A nanobody against a DUF6527 family protein

A tyrosine on a loop of the target stood out in this site, with several nanobody residues gathered around it. The target was a DUF6527 family protein from Bacteroidota, possibly just one domain of it. Nothing was tested at the bench, so every structure and every effect on binding described here is a computed prediction.

The target sequence: MMKFKHVFMTEIPQDPEQGILYVSIQYKVVVHLCACGCKNKVVTRLSPKDWELTFDGNGITLYPSIGNWNFKCQSHYWVKNNSIIDINDKPKVEKRKKKNFFSFFKLF

The starting nanobody: QVQLVESGGGVVQAGGSLRLSCAASGSIPDIYISAWYRQAPGNVRRLVAAINSGDGITNYEDSVRGRFTISRDNAENTVSLQMNSLKPEDTAIYYCNVLYGGPGGRPLQDSWGQGTQVTVSS

Computed backbone of the complex, before any changes:
């Protein structure tokens, strides 16, 4: 699990540094270099139909995951509180007694 | 891939004006931001001006503010840069850039023109 830093800025960075999430509220985008290290620029548009940004005072969360299917690396990951979580590197999940299946119908 | 073509560059004396235009070959879906960048010899490419297609908000590099005006013509599907009171330090290759696409939860794509030379002589 890899952790980025974040910067709030007004412009869109032309030459972003690896390991930094650049948040532009003015242009409603978050920019970073792909987490896999390929140095491709990833631009996520912030909108109700694209990505939602949550900032809790400490870190940036983007929803949903980011799929870079245009890149040779085909990387696919979550950004949660500045941490990069690769979809293929799933965290260990303790099986809850499943809790109730009805709670699965909470709308997303 | 969308291709962009700049026009309007050339040689002009200090104090003069030029208008750059950028047109796409074909339709560009869901344009988000249109921008002009420039690259002087020996330097990195830098943002000059940008315009958001949704709300029309513009942004300018400090050295051109008040002299340059970016605009977008939706009917012609072009973006333009009006450059007034040109100075020798404005000499550079000017590049058109658009950010576009994105529906369906995909990152935006960008496209670049091949550039047009602007030379301001004293």
């Amino acid at each position: 699990m890899m952790k980025f830093k974040h910067v709030f800025m007004t412009e869109i960075p032309q030459d972003p540094e690896q390991g930094i999430l650049y948040v532009s509220i003015q242009y409603k985008v978050v920019v970073h270099l792909c987490a896999c290290g390929c140095k491709n620029k990833v631009v996520t548009r912030l909108s109700p139909k694209d990505w939602e940004l949550t900032f809790d005072g400490n870190g940036i969360t983007l929803y949903p995951s980011i799929g870079n299917w245009n890149f040779k690396c085909q990387s696919h990951y979550w950004v949660k509180n500045n941490s990069i979580i690769d979809i293929n590197d799933k965290p260990k999940v303790e099986k809850r007694k499943k809790k109730n299946f009805f709670s699965f119908f909470k709308l997303f | 891939q969308v291709q962009l073509v700049e026009s309007g560059g050339g040689v002009v004396q200090a104090g003069g004006s030029l208008r750059l235009s950028c047109a796409a070959s074909g339709s560009i879906p869901d344009i988000y931001i249109s921008a002009w960048y420039r690259q002087a010899p020996g330097n990195v490419r830098r943002l000059v001006a940008a315009i958001n297609s949704g709300d029309g908000i513009t942004n300018y590099e400090d050295s051109v503010r008040g002299r340059f005006t970016i605009s977008r013509d939706n009917a012609e599907n072009t973006v333009s840069l009006q450059m007034n009171s040109l100075k020798p330090e404005d000499t550079a290759i000017y590049y058109c850039n658009v950010l576009y696409g994105g529906p369906g939860g995909r990152p935006l794509q960008d496209s670049w023109g091949q550039g047009t030379q602007v030379t301001v002589s004293s």

Residues are numbered sequentially along each chain, without an antibody numbering scheme. That tyrosine was the target's Tyr27, and it met the binder's Tyr32 and Ile33 in CDR1 and Ala50 and Asn59 in CDR2. The binder's CDR3 reached a target strand containing Val42, Val43 and Arg45, while its framework residues Tyr37 and Trp112 met the target's Gln14. Each variant was made from the best design so far, called the template, and compared with it.

Gly102 to Pro, in the binder's CDR3, left the predicted hold on the target tighter. The glycine had brushed the target's Asp50, and the proline only grazed Arg45, but its neighbors gained backbone hydrogen bonds: Gly101 to the target's Arg45, and Gly104 and Gly105 to Asp50. Proline restricts the backbone, so it may have settled this glycine-rich loop into a suitable shape. This variant became the template.

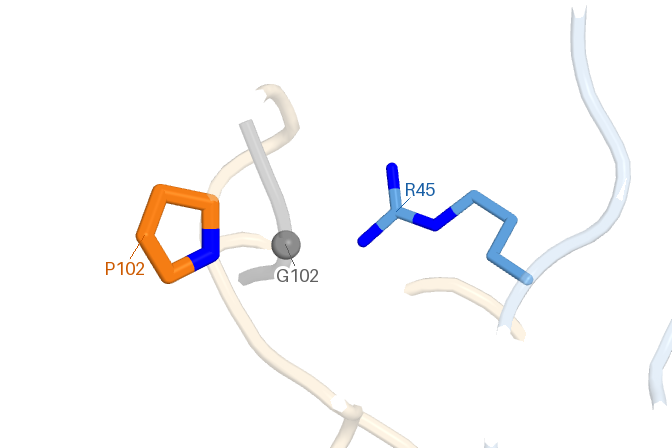
Gly102 to Pro beside the target's Arg45, with the old side chain in gray, the new one in orange and target residues in blue. Throughout, dashed lines are the polar contacts of just the one model drawn; the discussion ignores those that don't recur across predictions.

Tyr32 to Glu, in CDR1, was predicted to be strongly unfavorable. The tyrosine had hydrogen-bonded to the backbone of the target's Tyr27 and Lys28 and rested against Val29 and Arg45. With glutamate, the binder could not be placed reliably. An acid might seem suited to the nearby lysine and arginine, but it apparently could not replace the ring and its hydroxyl.

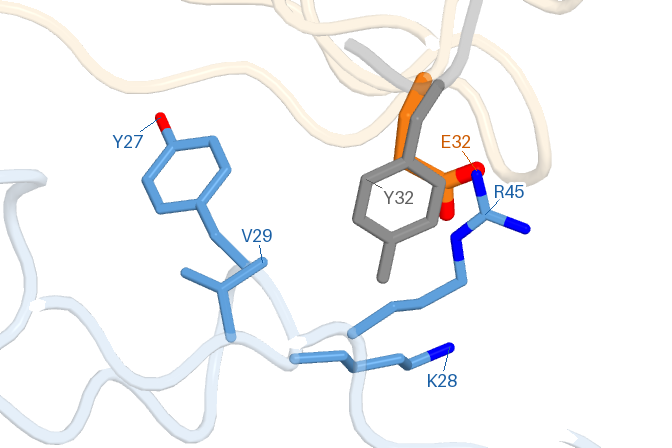
Tyr32 to Glu with the target's Tyr27, Lys28, Val29 and Arg45.

Upon Gly104 to Ser together with Asp110 to Gln, both in CDR3, the modelled complex formed much less readily. Gly104 had bonded through its backbone to the target's Asp50, and Asp110 had made a salt bridge with Lys41. The variant had no dependable bound structure. Either the added side chain in the loop or the lost charge could have been responsible.

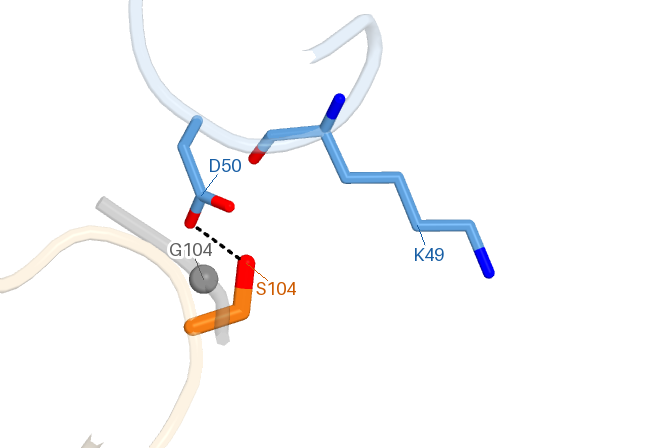
Gly104 to Ser near the target's Lys49 and Asp50.

Leu108 to Phe, in CDR3, was computed to be a probable impairment, and a large one. The leucine had joined its backbone to that of the target's Val43 by hydrogen bonding, with its side chain against Val43 and Arg45. Phenylalanine left the binder's position uncertain. It is also hydrophobic, but its rigid ring may not have fitted against the strand.

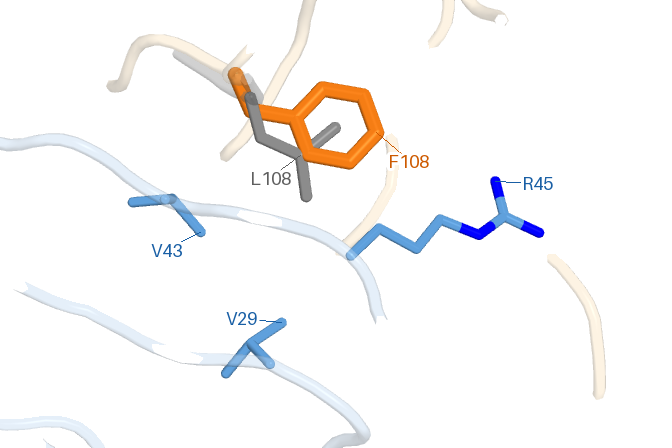
Leu108 to Phe with the target's Val29, Val43 and Arg45.

Asp110 to Trp left the binder's predicted grip far looser. A bulky, neutral ring cannot keep the aspartate's salt bridge with the target's Lys41, and no trustworthy arrangement of the complex emerged. This suggested a need for negative charge here, although the added bulk could also have hurt.

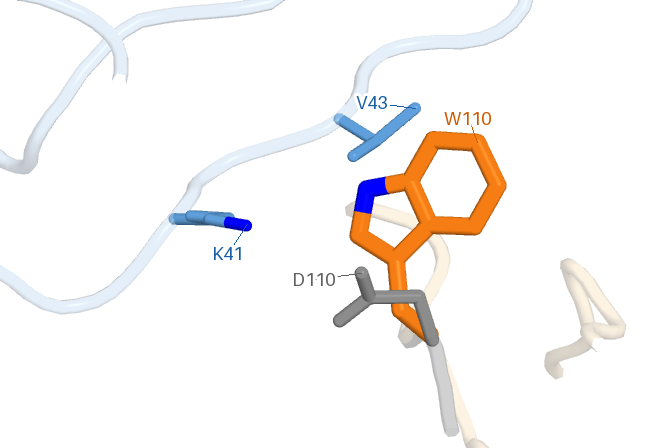
Asp110 to Trp near the target's Lys41 and Val43.

Gly104 to Ala came out as unfavorable in the model. The glycine's backbone hydrogen bond to the target's Asp50 gave way to faint contact with Lys49 and Asp50, and the binder's Gly101 lost its bond to Arg45. Glycine can adopt backbone angles that other residues resist, which may explain why even a methyl group disturbed the loop.

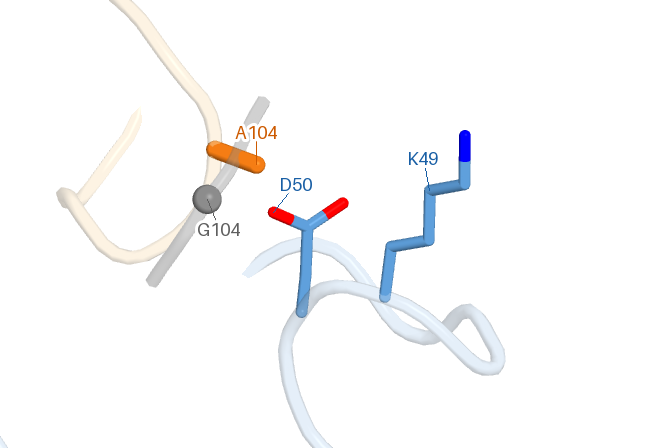
Gly104 to Ala beside the target's Lys49 and Asp50.

With Tyr32 changed to Ser, the complex was predicted to form less readily. Serine kept a hydroxyl, but on a side chain probably too short to reach the backbone of the target's Tyr27 and Lys28 or to cover Val29 and Arg45. The binder's placement was doubtful, so that reading remained an inference.

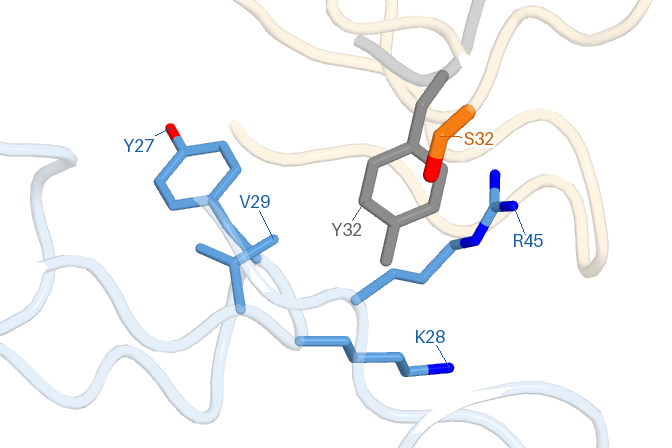
Tyr32 to Ser with the target's Tyr27, Lys28, Val29 and Arg45.

Ile33 to Thr, in CDR1, probably impaired binding severely, according to the prediction. Isoleucine had lain against the target's Tyr27, whereas the threonine variant found no convincing way to dock. Threonine is similarly branched but smaller and polar, and presumably made a poorer partner for the aromatic ring.

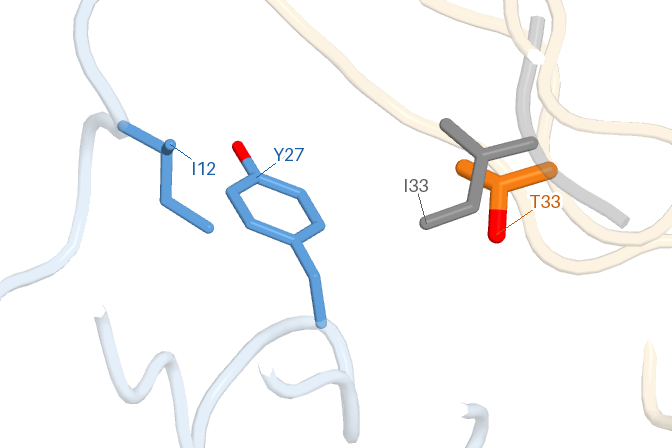
Ile33 to Thr near the target's Ile12 and Tyr27.

Tyr32 to Asp combined with Gly105 to Tyr left the modelled hold much weaker. The first removed the ring that met the target's Tyr27, Lys28, Val29 and Arg45. The second put a large side chain in CDR3, where the backbone had bonded to Asp50. The resulting structure was unreliable, and although the earlier losses at position 32 made the aspartate suspect, the two effects could not be separated.

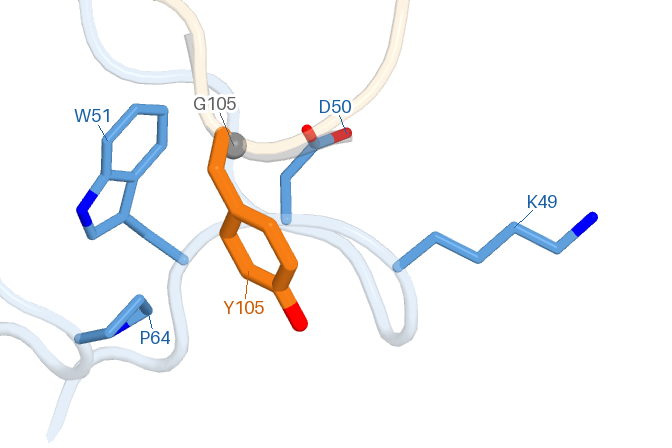
Gly105 to Tyr with the target's Lys49, Asp50, Trp51 and Pro64.

Pro102 to Trp was highly unfavorable for predicted binding. The proline had made only slight contact with the target's Arg45, yet without it the binder had no well-defined position. That fitted the idea that proline served by shaping the loop, a role that neither flexible glycine nor bulky tryptophan would fill.

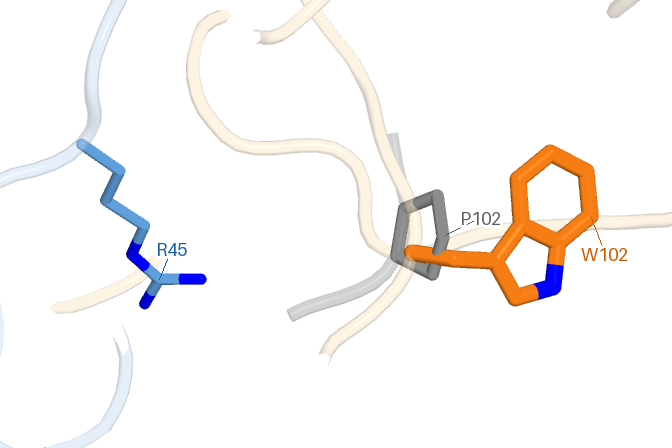
Pro102 to Trp beside the target's Arg45.

When Ile33 to Thr was paired with Gly104 to Arg, the computed complex formed far less readily. These positions had supplied a contact with the target's Tyr27 and a backbone bond to Asp50, and neither could be assessed in the uncertain structure that resulted. Threonine had already been very damaging alone, so the arginine's own effect was unknown, except that it brought no rescue.

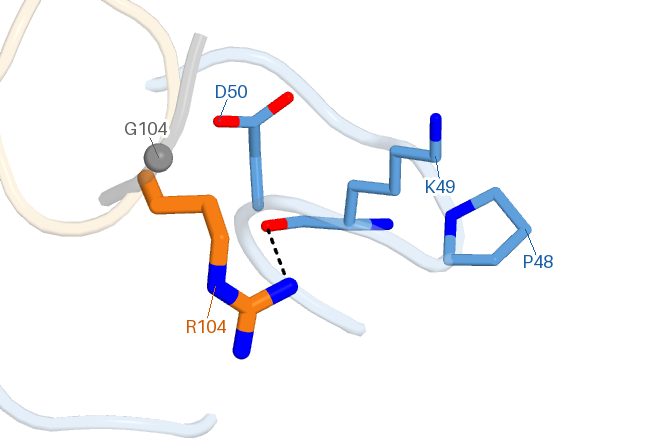
Gly104 to Arg near the target's Pro48, Lys49 and Asp50.

Asp110 to Glu was a probable improvement, predicted to be large. Both acids formed a salt bridge with the target's Lys41, so the contacts alone did not explain the gain. Glutamate is longer by a methylene group and may have reached the lysine with less strain on the loop. The substitution joined Pro102 in the template.

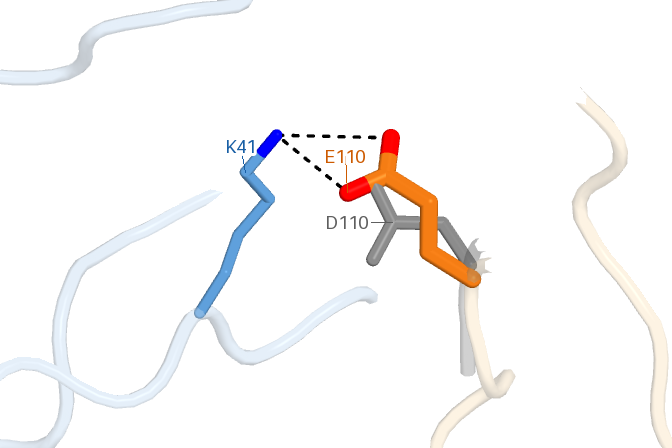
Asp110 to Glu with the target's Lys41.

Asn52 to Tyr, in CDR2, loosened the predicted hold. The asparagine had made no consistent contact with the target, and the tyrosine merely skimmed Lys28. The larger side chain seemed to find little useful surface, though the contacts gave no clear cause for the decline.

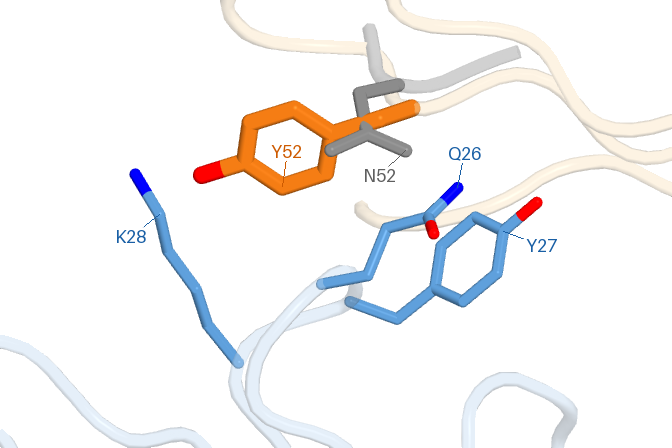
Asn52 to Tyr near the target's Gln26, Tyr27 and Lys28.

Pro107 to Asn, in CDR3, was modelled as unfavorable. Proline had nestled against the target's Val42 and Trp51, while asparagine instead hydrogen-bonded to Asn68 and Asn70. The binder's Asp55 also gained a salt bridge with the target's Lys28. These polar contacts, which must compete with water, apparently did not repay the loss of nonpolar contact and proline's rigidity.

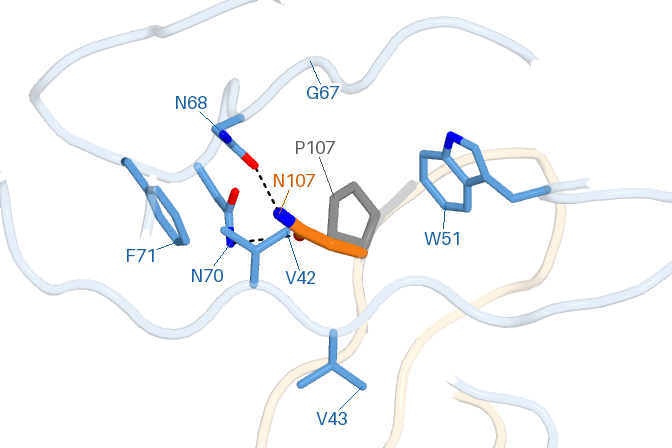
Pro107 to Asn with the target's Val42, Trp51, Asn68 and Asn70 among the surrounding residues.

Upon Leu108 to Ile, the complex was expected to form much less readily. The leucine's backbone bond to the target's Val43 and its contacts with Val43 and Arg45 gave way to an unresolved binding arrangement. Isoleucine is the same size but branches closer to the backbone. Together with the phenylalanine result, this suggested that the site required leucine's particular shape.

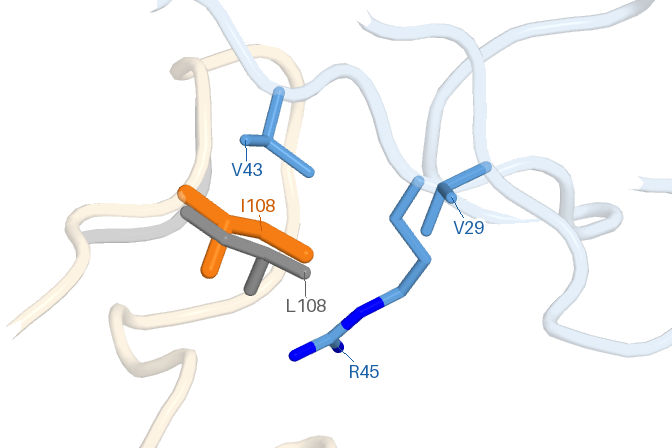
Leu108 to Ile with the target's Val29, Val43 and Arg45.

Gln109 to Phe, in CDR3, registered in the prediction as a probable impairment. Glutamine had scarcely reached the target's Asn70, and phenylalanine pressed against it more fully. The extra contact did not help, perhaps because a polar amide offers little reward to a hydrophobic ring.

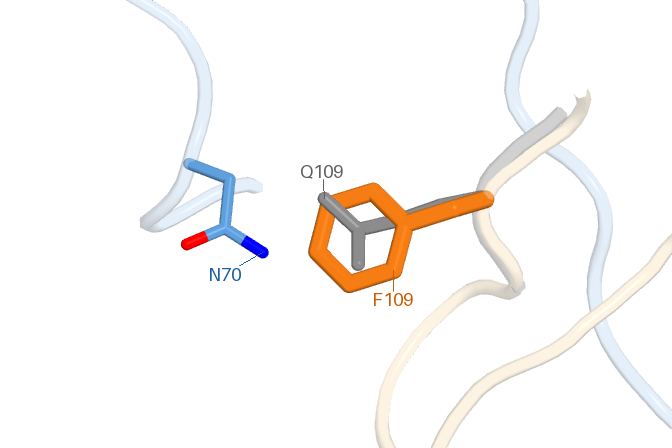
Gln109 to Phe beside the target's Asn70.

Ile33 to Leu together with Gly105 to Asn left the computed hold tighter. Leucine lay against the target's Tyr27, as isoleucine had. Asparagine kept the backbone hydrogen bond to Asp50, added a bond to that residue's own backbone, and settled against Asp50, Trp51 and Pro64. Elsewhere, the binder's Leu99 lost contact with the target's Val43. The new contacts made the asparagine a plausible contributor, but neither substitution was tried alone. Both entered the template.

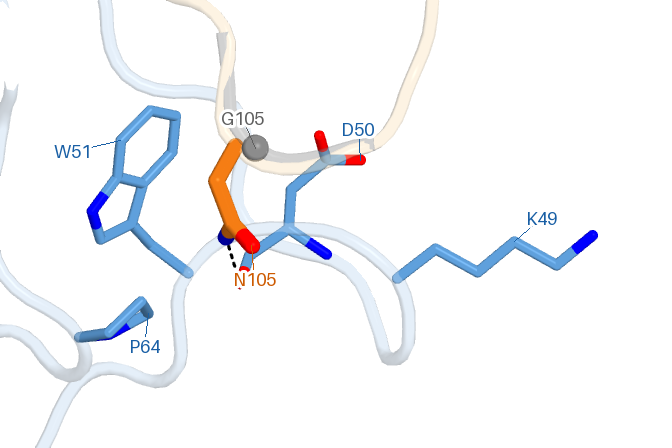
Gly105 to Asn with the target's Lys49, Asp50, Trp51 and Pro64.

Asn52 to Phe was predicted to be favorable. In this template the asparagine just brushed the target's Tyr27, and phenylalanine sat firmly against it, although the binder's Tyr32 lost contact with Val29. Tyrosine had fared worse here, so a ring alone was no guarantee. Its hydroxyl may have been unwelcome, or the intervening substitutions at 33 and 105 may have changed the fit. Phe52 was kept.

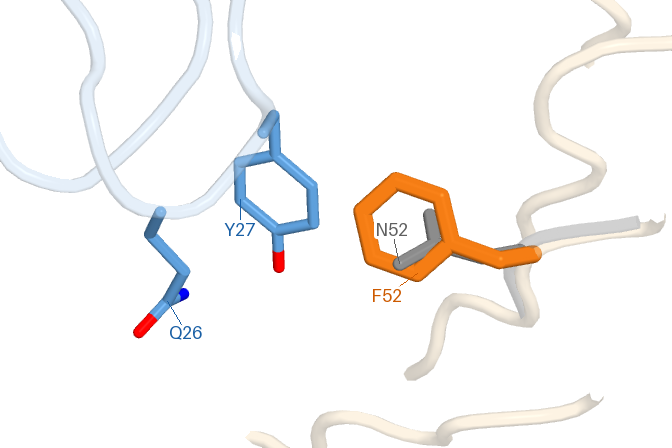
Asn52 to Phe beside the target's Gln26 and Tyr27.

The best design overall carried Leu33, Phe52, Pro102, Asn105 and Glu110. It was predicted to bind far better than the starting nanobody, and its interface was modelled with confidence.

The final sequence: QVQLVESGGGVVQAGGSLRLSCAASGSIPDIYLSAWYRQAPGNVRRLVAAIFSGDGITNYEDSVRGRFTISRDNAENTVSLQMNSLKPEDTAIYYCNVLYGPPGNRPLQESWGQGTQVTVSS

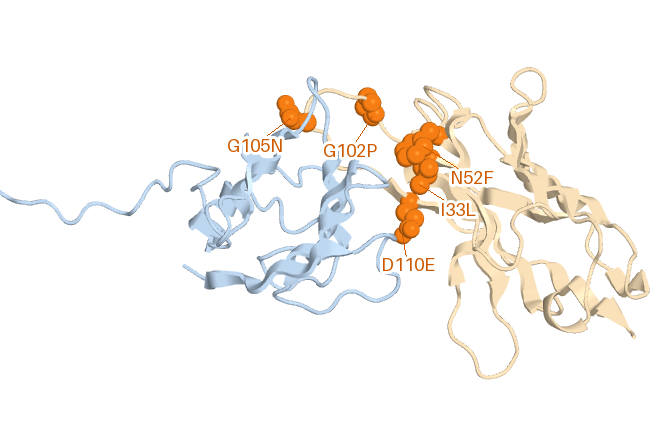
The whole final complex, with the target in pale blue, the binder in pale orange and the side chains that differ from the start as orange spheres.

The predictions favored surrounding the target's Tyr27 with nonpolar side chains: leucine or isoleucine at binder position 33 and phenylalanine at 52, alongside Leu47 and Ala50. They favored tyrosine at 32, bonding to the backbone of the target's Tyr27 and resting on Arg45. The binder's Tyr37 and Trp112 met the target's Gln14 in both the starting and final designs, but were never varied.

In CDR3, they favored proline at 102 and glycine at 104, in a loop whose backbone bonded to the target's Arg45, Lys49 and Asp50, with asparagine at 105 supported only in combination with Leu33. They called for proline at 107 against the target's Val42 and Trp51, leucine at 108 against Val43 and Arg45, and an acid at 110, preferably glutamate, facing Lys41. They argued against small or acidic replacements at 32, threonine at 33, a side chain at 104, reshaping 108, trading the nonpolar contact at 107 for hydrogen bonds, and aromatic bulk at 102, 109 or 110.